Designing a nanobody against ribosome-binding factor RbfA

The target, 30S ribosome-binding factor RbfA from Actinomycetota: MASSRMRRVDEAIREVAADTITKQIKDPRVGFVTVTDVQTTPDLSSARVHVSIFAAPSGPDECLEALNSAHGVVQRELARQLRMKRTPTVEFVIDTTPATAARLEEILEQVDLLDEADPE

The starting nanobody: QVQLVESGGGSVQAGGSLRLSCAASGYTSSIQRMGWFRQAPGKEREGVAALVVDTGSAYYADSVKGRFTVSLDNAKNTVYLQMNSLKPEDTALYYCAAQLVVRVGGSPKQAVIYWGQGTQVTVSA

Backbone model:
Amino acid sequence: MASSRMRRVDEAIREVAADTITKQIKDPRVGFVTVTDVQTTPDLSSARVHVSIFAAPSGPDECLEALNSAHGVVQRELARQLRMKRTPTVEFVIDTTPATAARLEEILEQVDLLDEADPE
Amino acid sequence: QVQLVESGGGSVQAGGSLRLSCAASGYTSSIQRMGWFRQAPGKEREGVAALVVDTGSAYYADSVKGRFTVSLDNAKNTVYLQMNSLKPEDTALYYCAAQLVVRVGGSPKQAVIYWGQGTQVTVSA
């Protein structure tokens, strides 16, 4: 029961955060990121927003700094777009799992022919 | 669909300049960010420069600050990377990337990244 409701909350937050980060955060240090997961506490006090960095020219530390400095933009959009009894406070977490890194490598291998050109 | 086509790569001696171009086409949503990445043989791919299309604001990797400039020509839907004072360490395959937010019907919005095929830059000592 709570997990079903919380999944809907997490999905709503994920959509708003992804759209806001991409469209409204103008700091170029953010680069190319996506929201991979959201974990909201049942009392709606906080939400952990996991971000995966596909491409950030300044690296992940500068990307996280940029996201944190724009925290208020994300927080305001959550309050505006989600009609919840309480708007969770967002915390950004870099998703550094091997699957995320392997996924980016797979995409590049499919487009970048460097690995395929060597044996031919 | 969305296509990114890079051009302007080539060989140049150290201290020289090159200008890369990336023409974007086939998009139906506004492009939010464009950027340049590079990968040298045996090394990890790294970000070089990124640009926020709306504001024109740009950010650069420390290794290229002051030497590289990213810019956008909205009339031609083309992003450029001007590379000056090139060093042998800049030798790499350079990729253009663009990020859009896409929604199909009632589906959740997603930030999608499109990549070009890459253009080779070789800098001789």

Residues are numbered sequentially along each chain, with no antibody numbering scheme. No binder here has been made or tested; all structures and binding effects are predictions.

The site spans a target helix bearing Glu15, Asp19, Thr22 and Lys23, the stretch from Ile25 to Gly31, and strand residues including Phe32 and Phe54. The binder's CDR1 meets Thr22, Lys23 and Gly31, while CDR2 lies against Lys26, Pro28 and Arg29. CDR3 reaches both the helix and the phenylalanines, and the binder's framework residue Phe37 also rests on target Phe32. Every mutation below is in the binder, and each design is compared with the current lead, initially the starting nanobody.

1. This design has asparagine in place of Asp54, threonine in place of Ser57, arginine in place of Tyr59 and leucine in place of Ala98; predicted affinity falls sharply. In the lead, Asp54 forms a salt bridge with target Lys26, Ser57 and Tyr59 rest on target Pro28, and Ala98 grazes target Phe32. The variant has no reliable pose. Losing the bridge or bringing arginine near target Arg29 could each hurt, but the mutations cannot be separated.

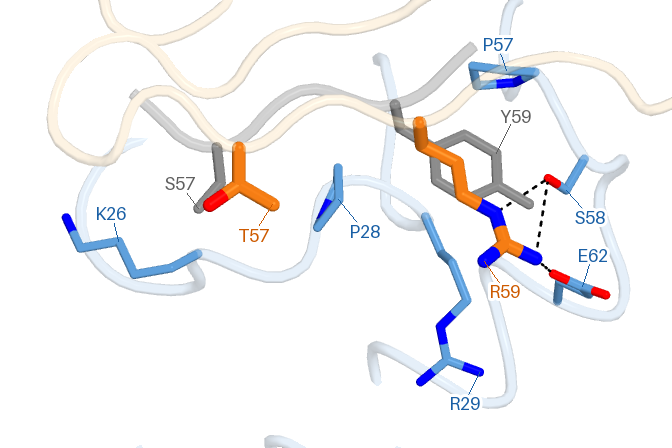
Arginine for Tyr59 and threonine for Ser57 near target Lys26, Pro28 and Arg29, with old side chains gray, new ones orange and target residues blue. The close-ups each come from a single predicted structure, whose polar contacts are dashed; the text counts only contacts that most of the models share.

2. For the binder carrying methionine in place of Gly35, association is predicted to be strongly disfavored. This CDR1 glycine only brushes target Phe32, and the variant cannot be placed with confidence. A light contact need not mean spare room: glycine's lack of a side chain may be what lets the ring approach.

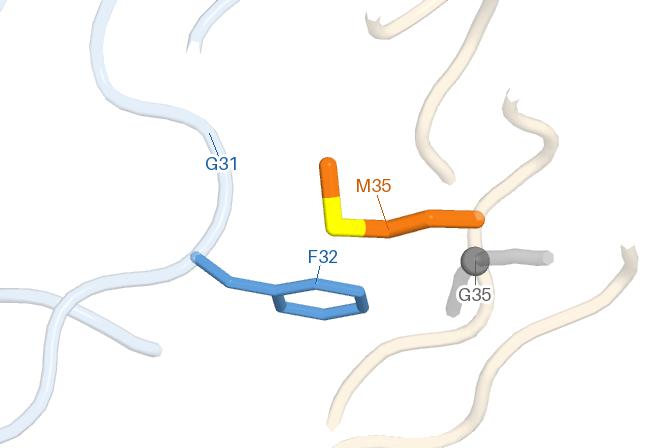
Methionine for Gly35, with target Gly31 and Phe32.

3. With threonine in place of Val52 and alanine in place of Ser57, the nanobody is a weaker predicted binder. Both original residues pack against target Pro28. Afterward, Thr52 merely grazes target Lys26 and Ala57 has no lasting contact. The pose moves, taking Tyr59 off target Arg29 and Ser58 and loosening Lys109 from target Asp19. The fit around the proline seems to help position the whole binder.

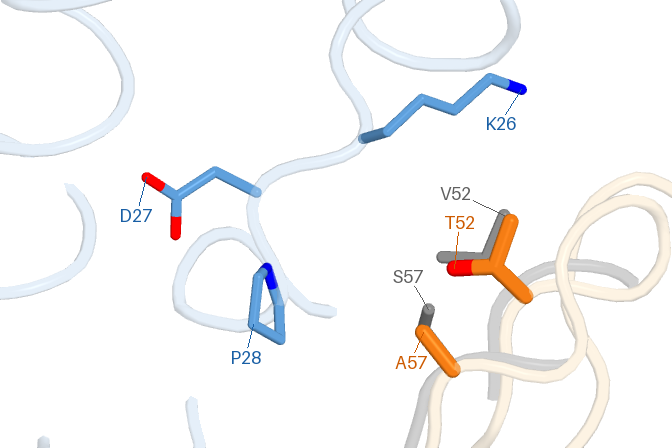
Threonine for Val52 and alanine for Ser57, with target Lys26, Asp27 and Pro28.

4. Putting arginine in place of Gly35, isoleucine in place of Val52, valine in place of Ser57 and phenylalanine in place of Tyr59 greatly reduces predicted binding. The last three positions all contact target Pro28 in the lead, and no dependable pose survives. As in design 2, a long side chain at 35 may crowd target Phe32, so the CDR2 mutations cannot be judged individually.

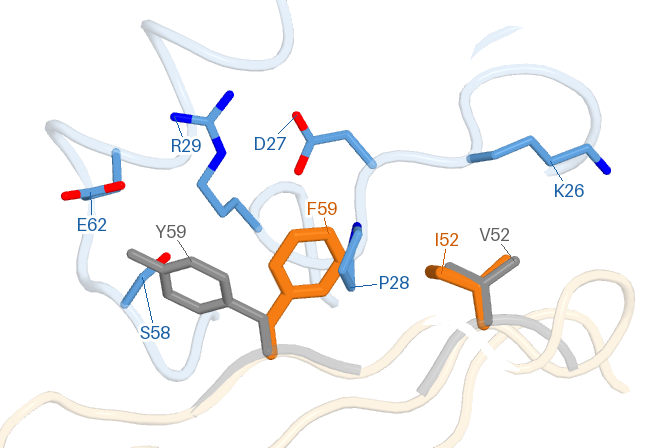
Phenylalanine for Tyr59 and isoleucine for Val52, laid onto the earlier pose near target Lys26, Pro28 and Arg29.

5. Next come aspartate in place of Val101 and histidine in place of Ser107. Predicted affinity worsens. Val101 packs against target Thr22 and Lys23, whereas Ser107 has no regular partner; the variant's pose is uncertain. Aspartate beside a lysine looks attractive, but burying a carboxylate where valine sat may cost more than it returns. The histidine may also contribute.

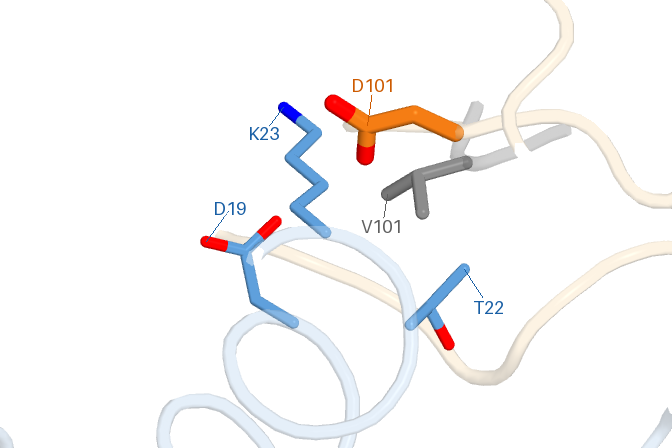
Aspartate for Val101, laid onto the earlier pose beside target Asp19, Thr22 and Lys23.

6. The variant with leucine in place of both Lys109 and Ile113 has much lower computed affinity. Lys109 forms a salt bridge with target Asp19, although it also lies near the like charge of target Lys23. Ile113 sits against target Phe32 and Phe54. With no trustworthy pose, either the lost charge or the altered branching beside the rings could be responsible.

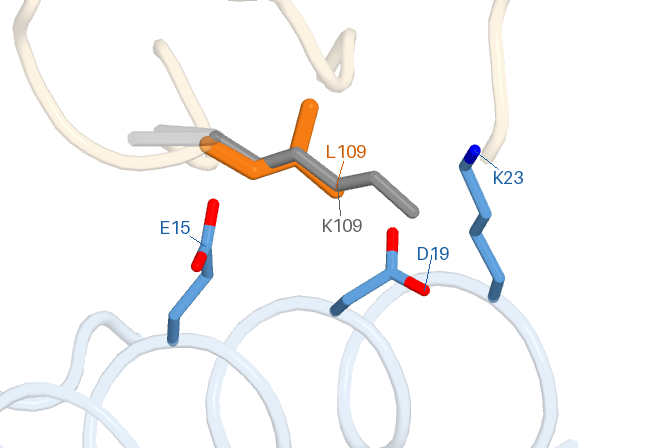
Leucine for Lys109, laid onto the earlier pose beside target Glu15, Asp19 and Lys23.

7. With lysine in place of Gln32, predicted association is far less favorable than for the current lead. The glutamine lies against target Thr22 and Lys23, and the variant finds no convincing pose. Repulsion between the new lysine and Lys23 is a reasonable inference.

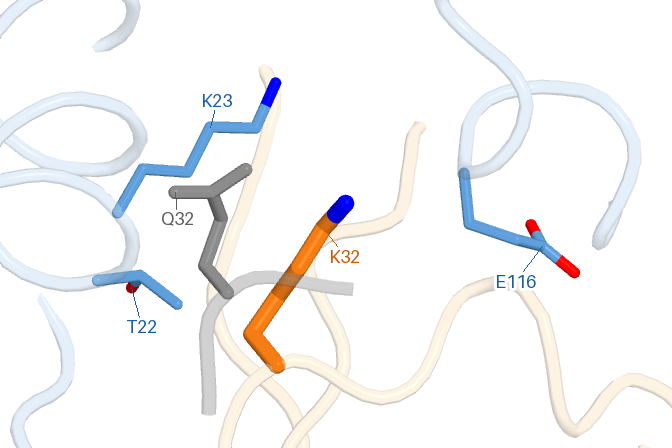
Lysine for Gln32, with target Thr22, Lys23 and Glu116.

8. Tyrosine in place of both Asp54 and Ala97 makes a far weaker predicted binder. Asp54 pairs with target Lys26, and the small Ala97 fits against target Phe32. The new complex cannot be modelled reliably. One mutation removes a salt bridge and the other probably overfills a tight space, but their shares of the loss are unknown.

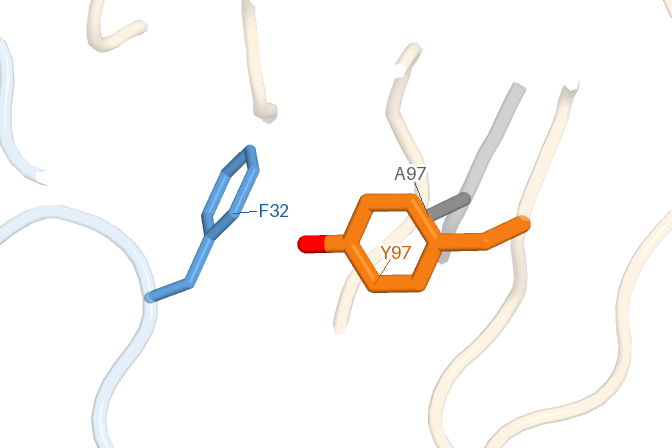
Tyrosine for Ala97, with target Phe32.

9. Introducing serine in place of Arg33, lysine in place of Gly35, proline in place of Val52 and isoleucine in place of Ser107 cuts predicted binding severely. Arg33 hydrogen-bonds to the target backbone at Thr22, Ile25 and Gly31, a span serine is too short to cover. The design also enlarges position 35 and alters a partner of target Pro28. No clear pose emerges to distinguish these explanations.

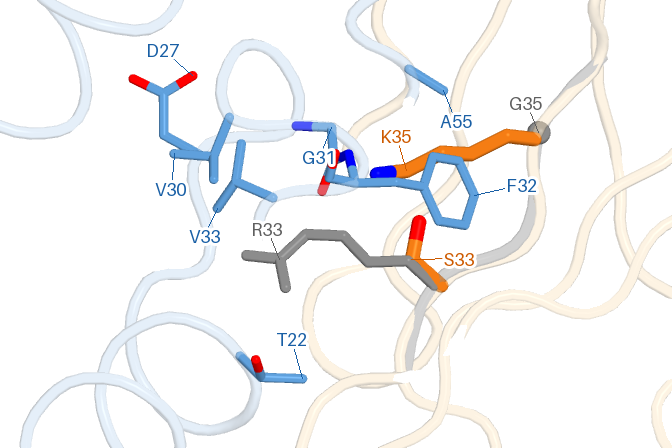
Serine for Arg33 and lysine for Gly35, laid onto the earlier pose near target Thr22, Gly31 and Phe32.

10. Here glutamate stands in place of Gln32. Predicted affinity is about maintained. The pose shifts, but glutamate packs against target Thr22 and Lys23 just as glutamine does, without forming a salt bridge. Together with design 7, this suggests that the position tolerates a neutral or negative side chain of this shape better than a positive one. The lead keeps glutamine.

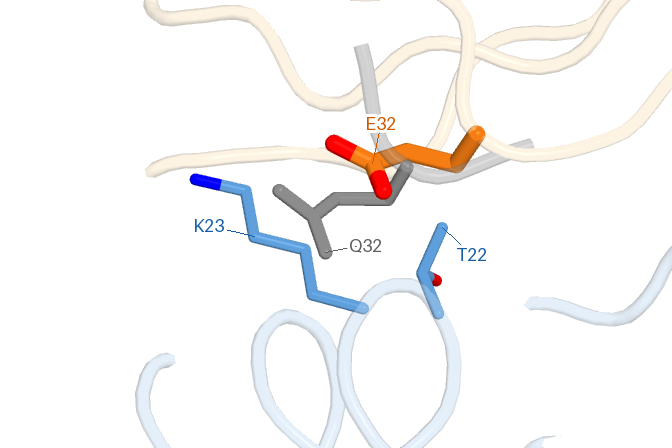
Glutamate for Gln32, with target Thr22 and Lys23.

11. With serine in place of Pro108, predicted affinity increases. Proline only skims target Glu11 and Glu15, whereas serine hydrogen-bonds to target Glu11 and Arg14. The binder's Val112 also comes to rest on target Val111. A small polar residue plausibly suits this charged helix face, and removing proline may let CDR3 settle. This design becomes the current lead.

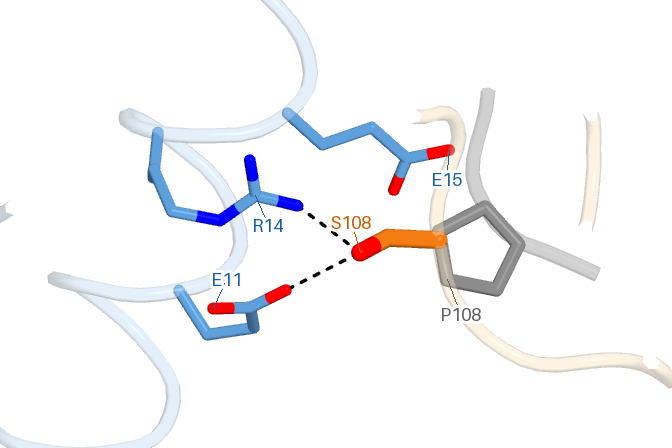
Serine for Pro108 beside target Glu11, Arg14 and Glu15, with the old binder laid onto the new pose.

12. For the binder with alanine in place of Tyr114, modelled association is heavily disfavored. The tyrosine makes only glancing contact with target Asp112 and Asp115, yet without it no reliable pose forms. Those contacts do not explain so large a loss; the ring may support the shape of CDR3 itself.

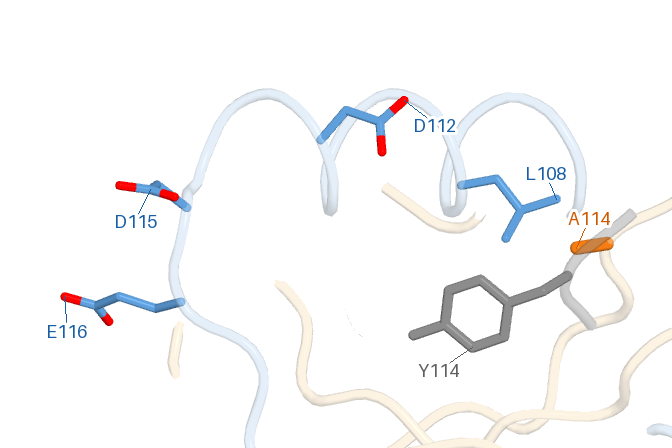
Alanine for Tyr114, with target Leu108, Asp112, Asp115 and Glu116.

13. Methionine in place of Leu100 gives a binder predicted to be about as effective as the current lead. Neither side chain holds a contact with the target, which fits the indifference. The binder's Val112 loses its packing on target Val111 at no evident cost. Leucine stays.

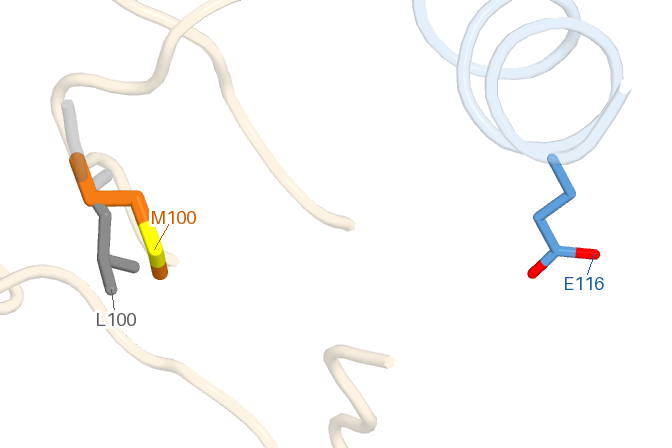
Methionine for Leu100, with target Glu116.

14. Combining valine in place of Ala98, valine in place of Leu100, lysine in place of Arg103 and serine in place of Gly105 lowers predicted binding greatly. Position 98 still grazes target Phe32, and positions 100 and 105 still lack steady partners. Arg103's salt bridges with target Glu15 and Glu120 give way to a backbone hydrogen bond between Lys103 and target Asp118. Arginine's broad charged group may serve these glutamates better, though the mutation is not tested alone.

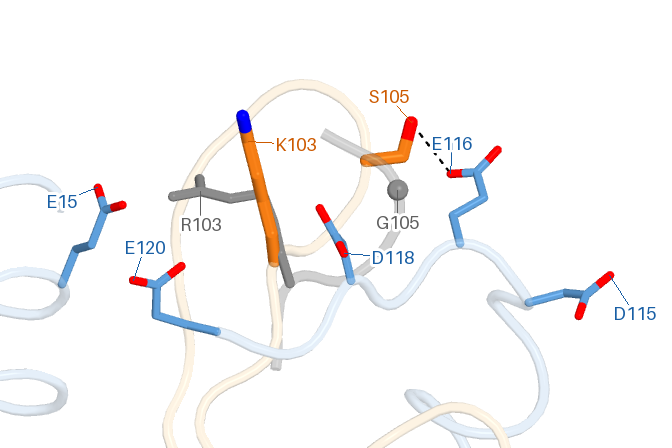
Lysine for Arg103 and serine for Gly105, with target Glu15, Asp118 and Glu120.

15. Now leucine goes in place of Val104 and glycine in place of Ser107. Computed affinity improves. Val104 packs on target Val111, but the leucine has no persistent contact here, and Gly107 adds only a light touch on target Glu15. The contacts do not account for the gain, although glycine might ease a turn in the loop. Both mutations join Ser108 in the new lead.

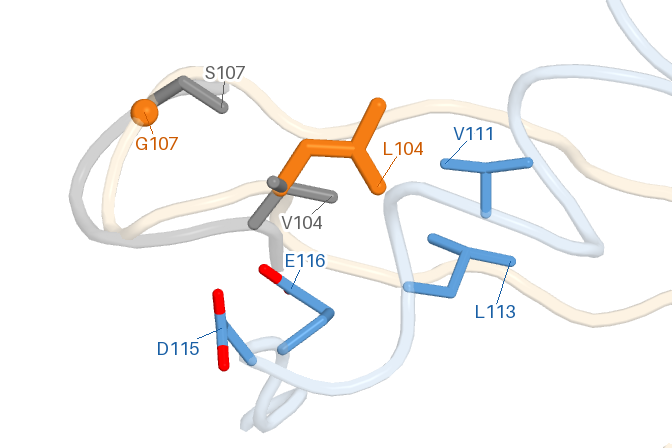
Leucine for Val104 and glycine for Ser107, with target Val111, Asp115 and Glu116.

16. The variant with threonine in place of Ser108 shows decreased predicted affinity. In the current lead, serine hydrogen-bonds to target Glu11; threonine just brushes Glu11, Arg14 and Glu15. Elsewhere, Arg33 gains a bond to the backbone of target Thr22 and loses packing on target Val30. Threonine's extra methyl may prevent its hydroxyl from aligning. Like proline, it misses the bond that serine makes, and serine stays.

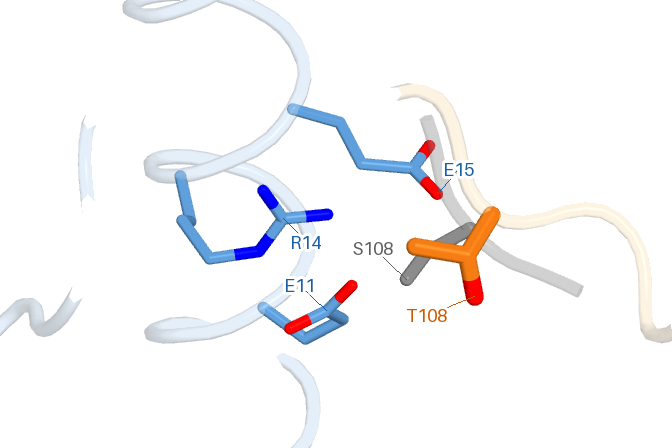
Threonine for Ser108, with target Glu11, Arg14 and Glu15.

17. With leucine in place of Lys109 and tyrosine in place of Gln110, predicted association is on par with the current lead. Leu109 keeps the backbone hydrogen bonds to target Arg14 and Glu15, while shedding both the Asp19 salt bridge and the like-charge approach to Lys23. Gln110 hardly reaches target Arg14, but tyrosine packs on it and on the target's Leu104. Gains and losses may cancel, and the lead is unchanged. Since Leu109 is tolerated here, suspicion in design 6 shifts toward Leu113, although the surrounding sequences differ.

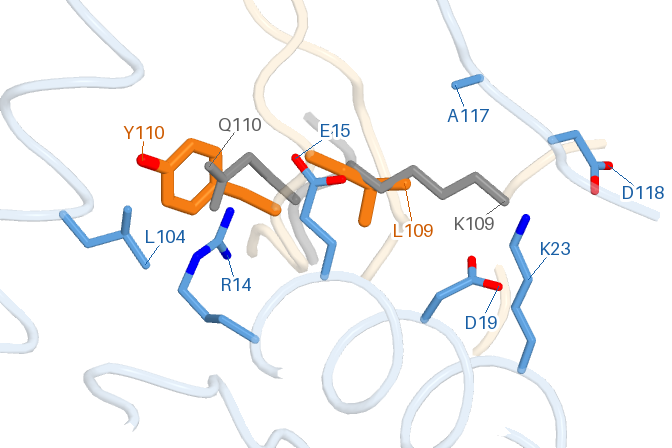
Leucine for Lys109 and tyrosine for Gln110, with target Arg14, Glu15, Asp19, Lys23 and Leu104.

18. Placing valine in place of Ala58, leucine in place of Gln99, glutamine in place of Gly105 and tyrosine in place of Gln110 boosts predicted binding. Leu99 gives up glutamine's hydrogen bond to the backbone of target Val33, but keeps the packing on Thr22 and Phe32 and adds Phe54, a natural setting for a nonpolar side chain. Tyr110 lies against target Arg14 and Ile107. Position 105 goes from grazing target Glu116 to a backbone hydrogen bond with it, while position 58 still only skims target Pro28. The binder's Ala111 also gains packing on target Thr34. No single mutation can take the credit, and all four are kept.

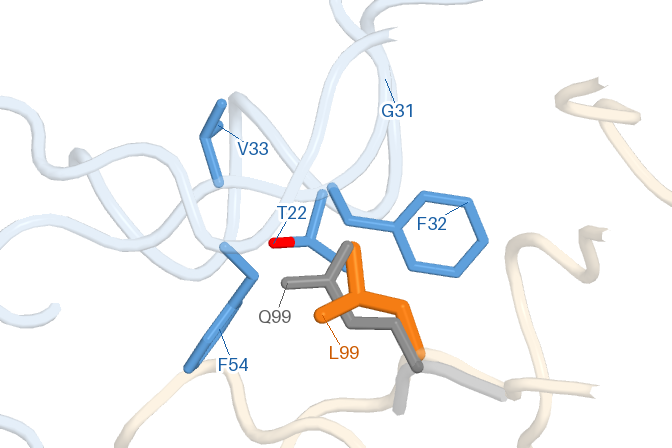
Leucine for Gln99, with target Thr22, Phe32, Val33 and Phe54.

Design 18 is the best overall, with a confidently modelled interface and far better predicted binding than the start. It carries Val58, Leu99, Leu104, Gln105, Gly107, Ser108 and Tyr110. In this complex the binder's Leu104 packs on target Gln110 and Val111, while Ser108 is no longer among the firm contacts.

The final sequence: QVQLVESGGGSVQAGGSLRLSCAASGYTSSIQRMGWFRQAPGKEREGVAALVVDTGSVYYADSVKGRFTVSLDNAKNTVYLQMNSLKPEDTALYYCAALLVVRLQGGSKYAVIYWGQGTQVTVSA

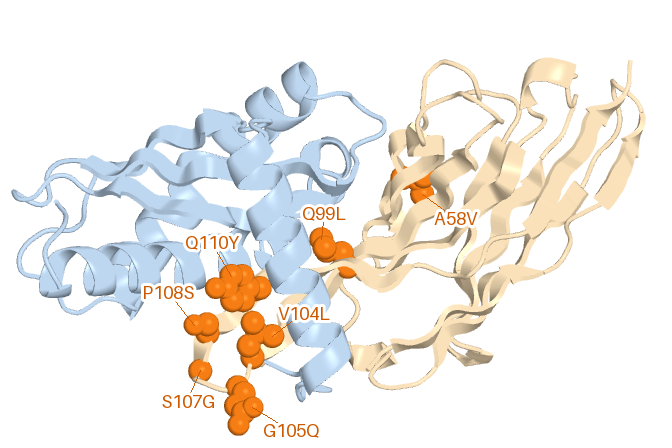
The final complex, with the target pale blue, the binder pale orange and side chains that differ from the start as orange spheres.

What does this target want? The predictions favor a close nonpolar fit around its Phe32, supplied by binder Phe37, Ala97, Leu99 and Ile113, with glycine at 35. They favor retaining Arg33 for the target backbone, Asp54 for target Lys26, and Val52, Ser57 and Tyr59 around target Pro28. Against target Thr22 and Lys23, they favor valine at 101 and glutamine or glutamate at 32. Much of this rests on combined mutations or on contacts alone.

Toward the target's charged helix and acidic tail, the models favor arginine at 103, serine at 108 and, less certainly, glycine at 107 and tyrosine at 110. Lysine at 109 pairs with target Asp19 but appears replaceable alongside Tyr110. The predictions argue against long side chains at 35, lysine at 32, threonine or proline at 108, and trimming Tyr114 to alanine, however slight its contact with the target looks.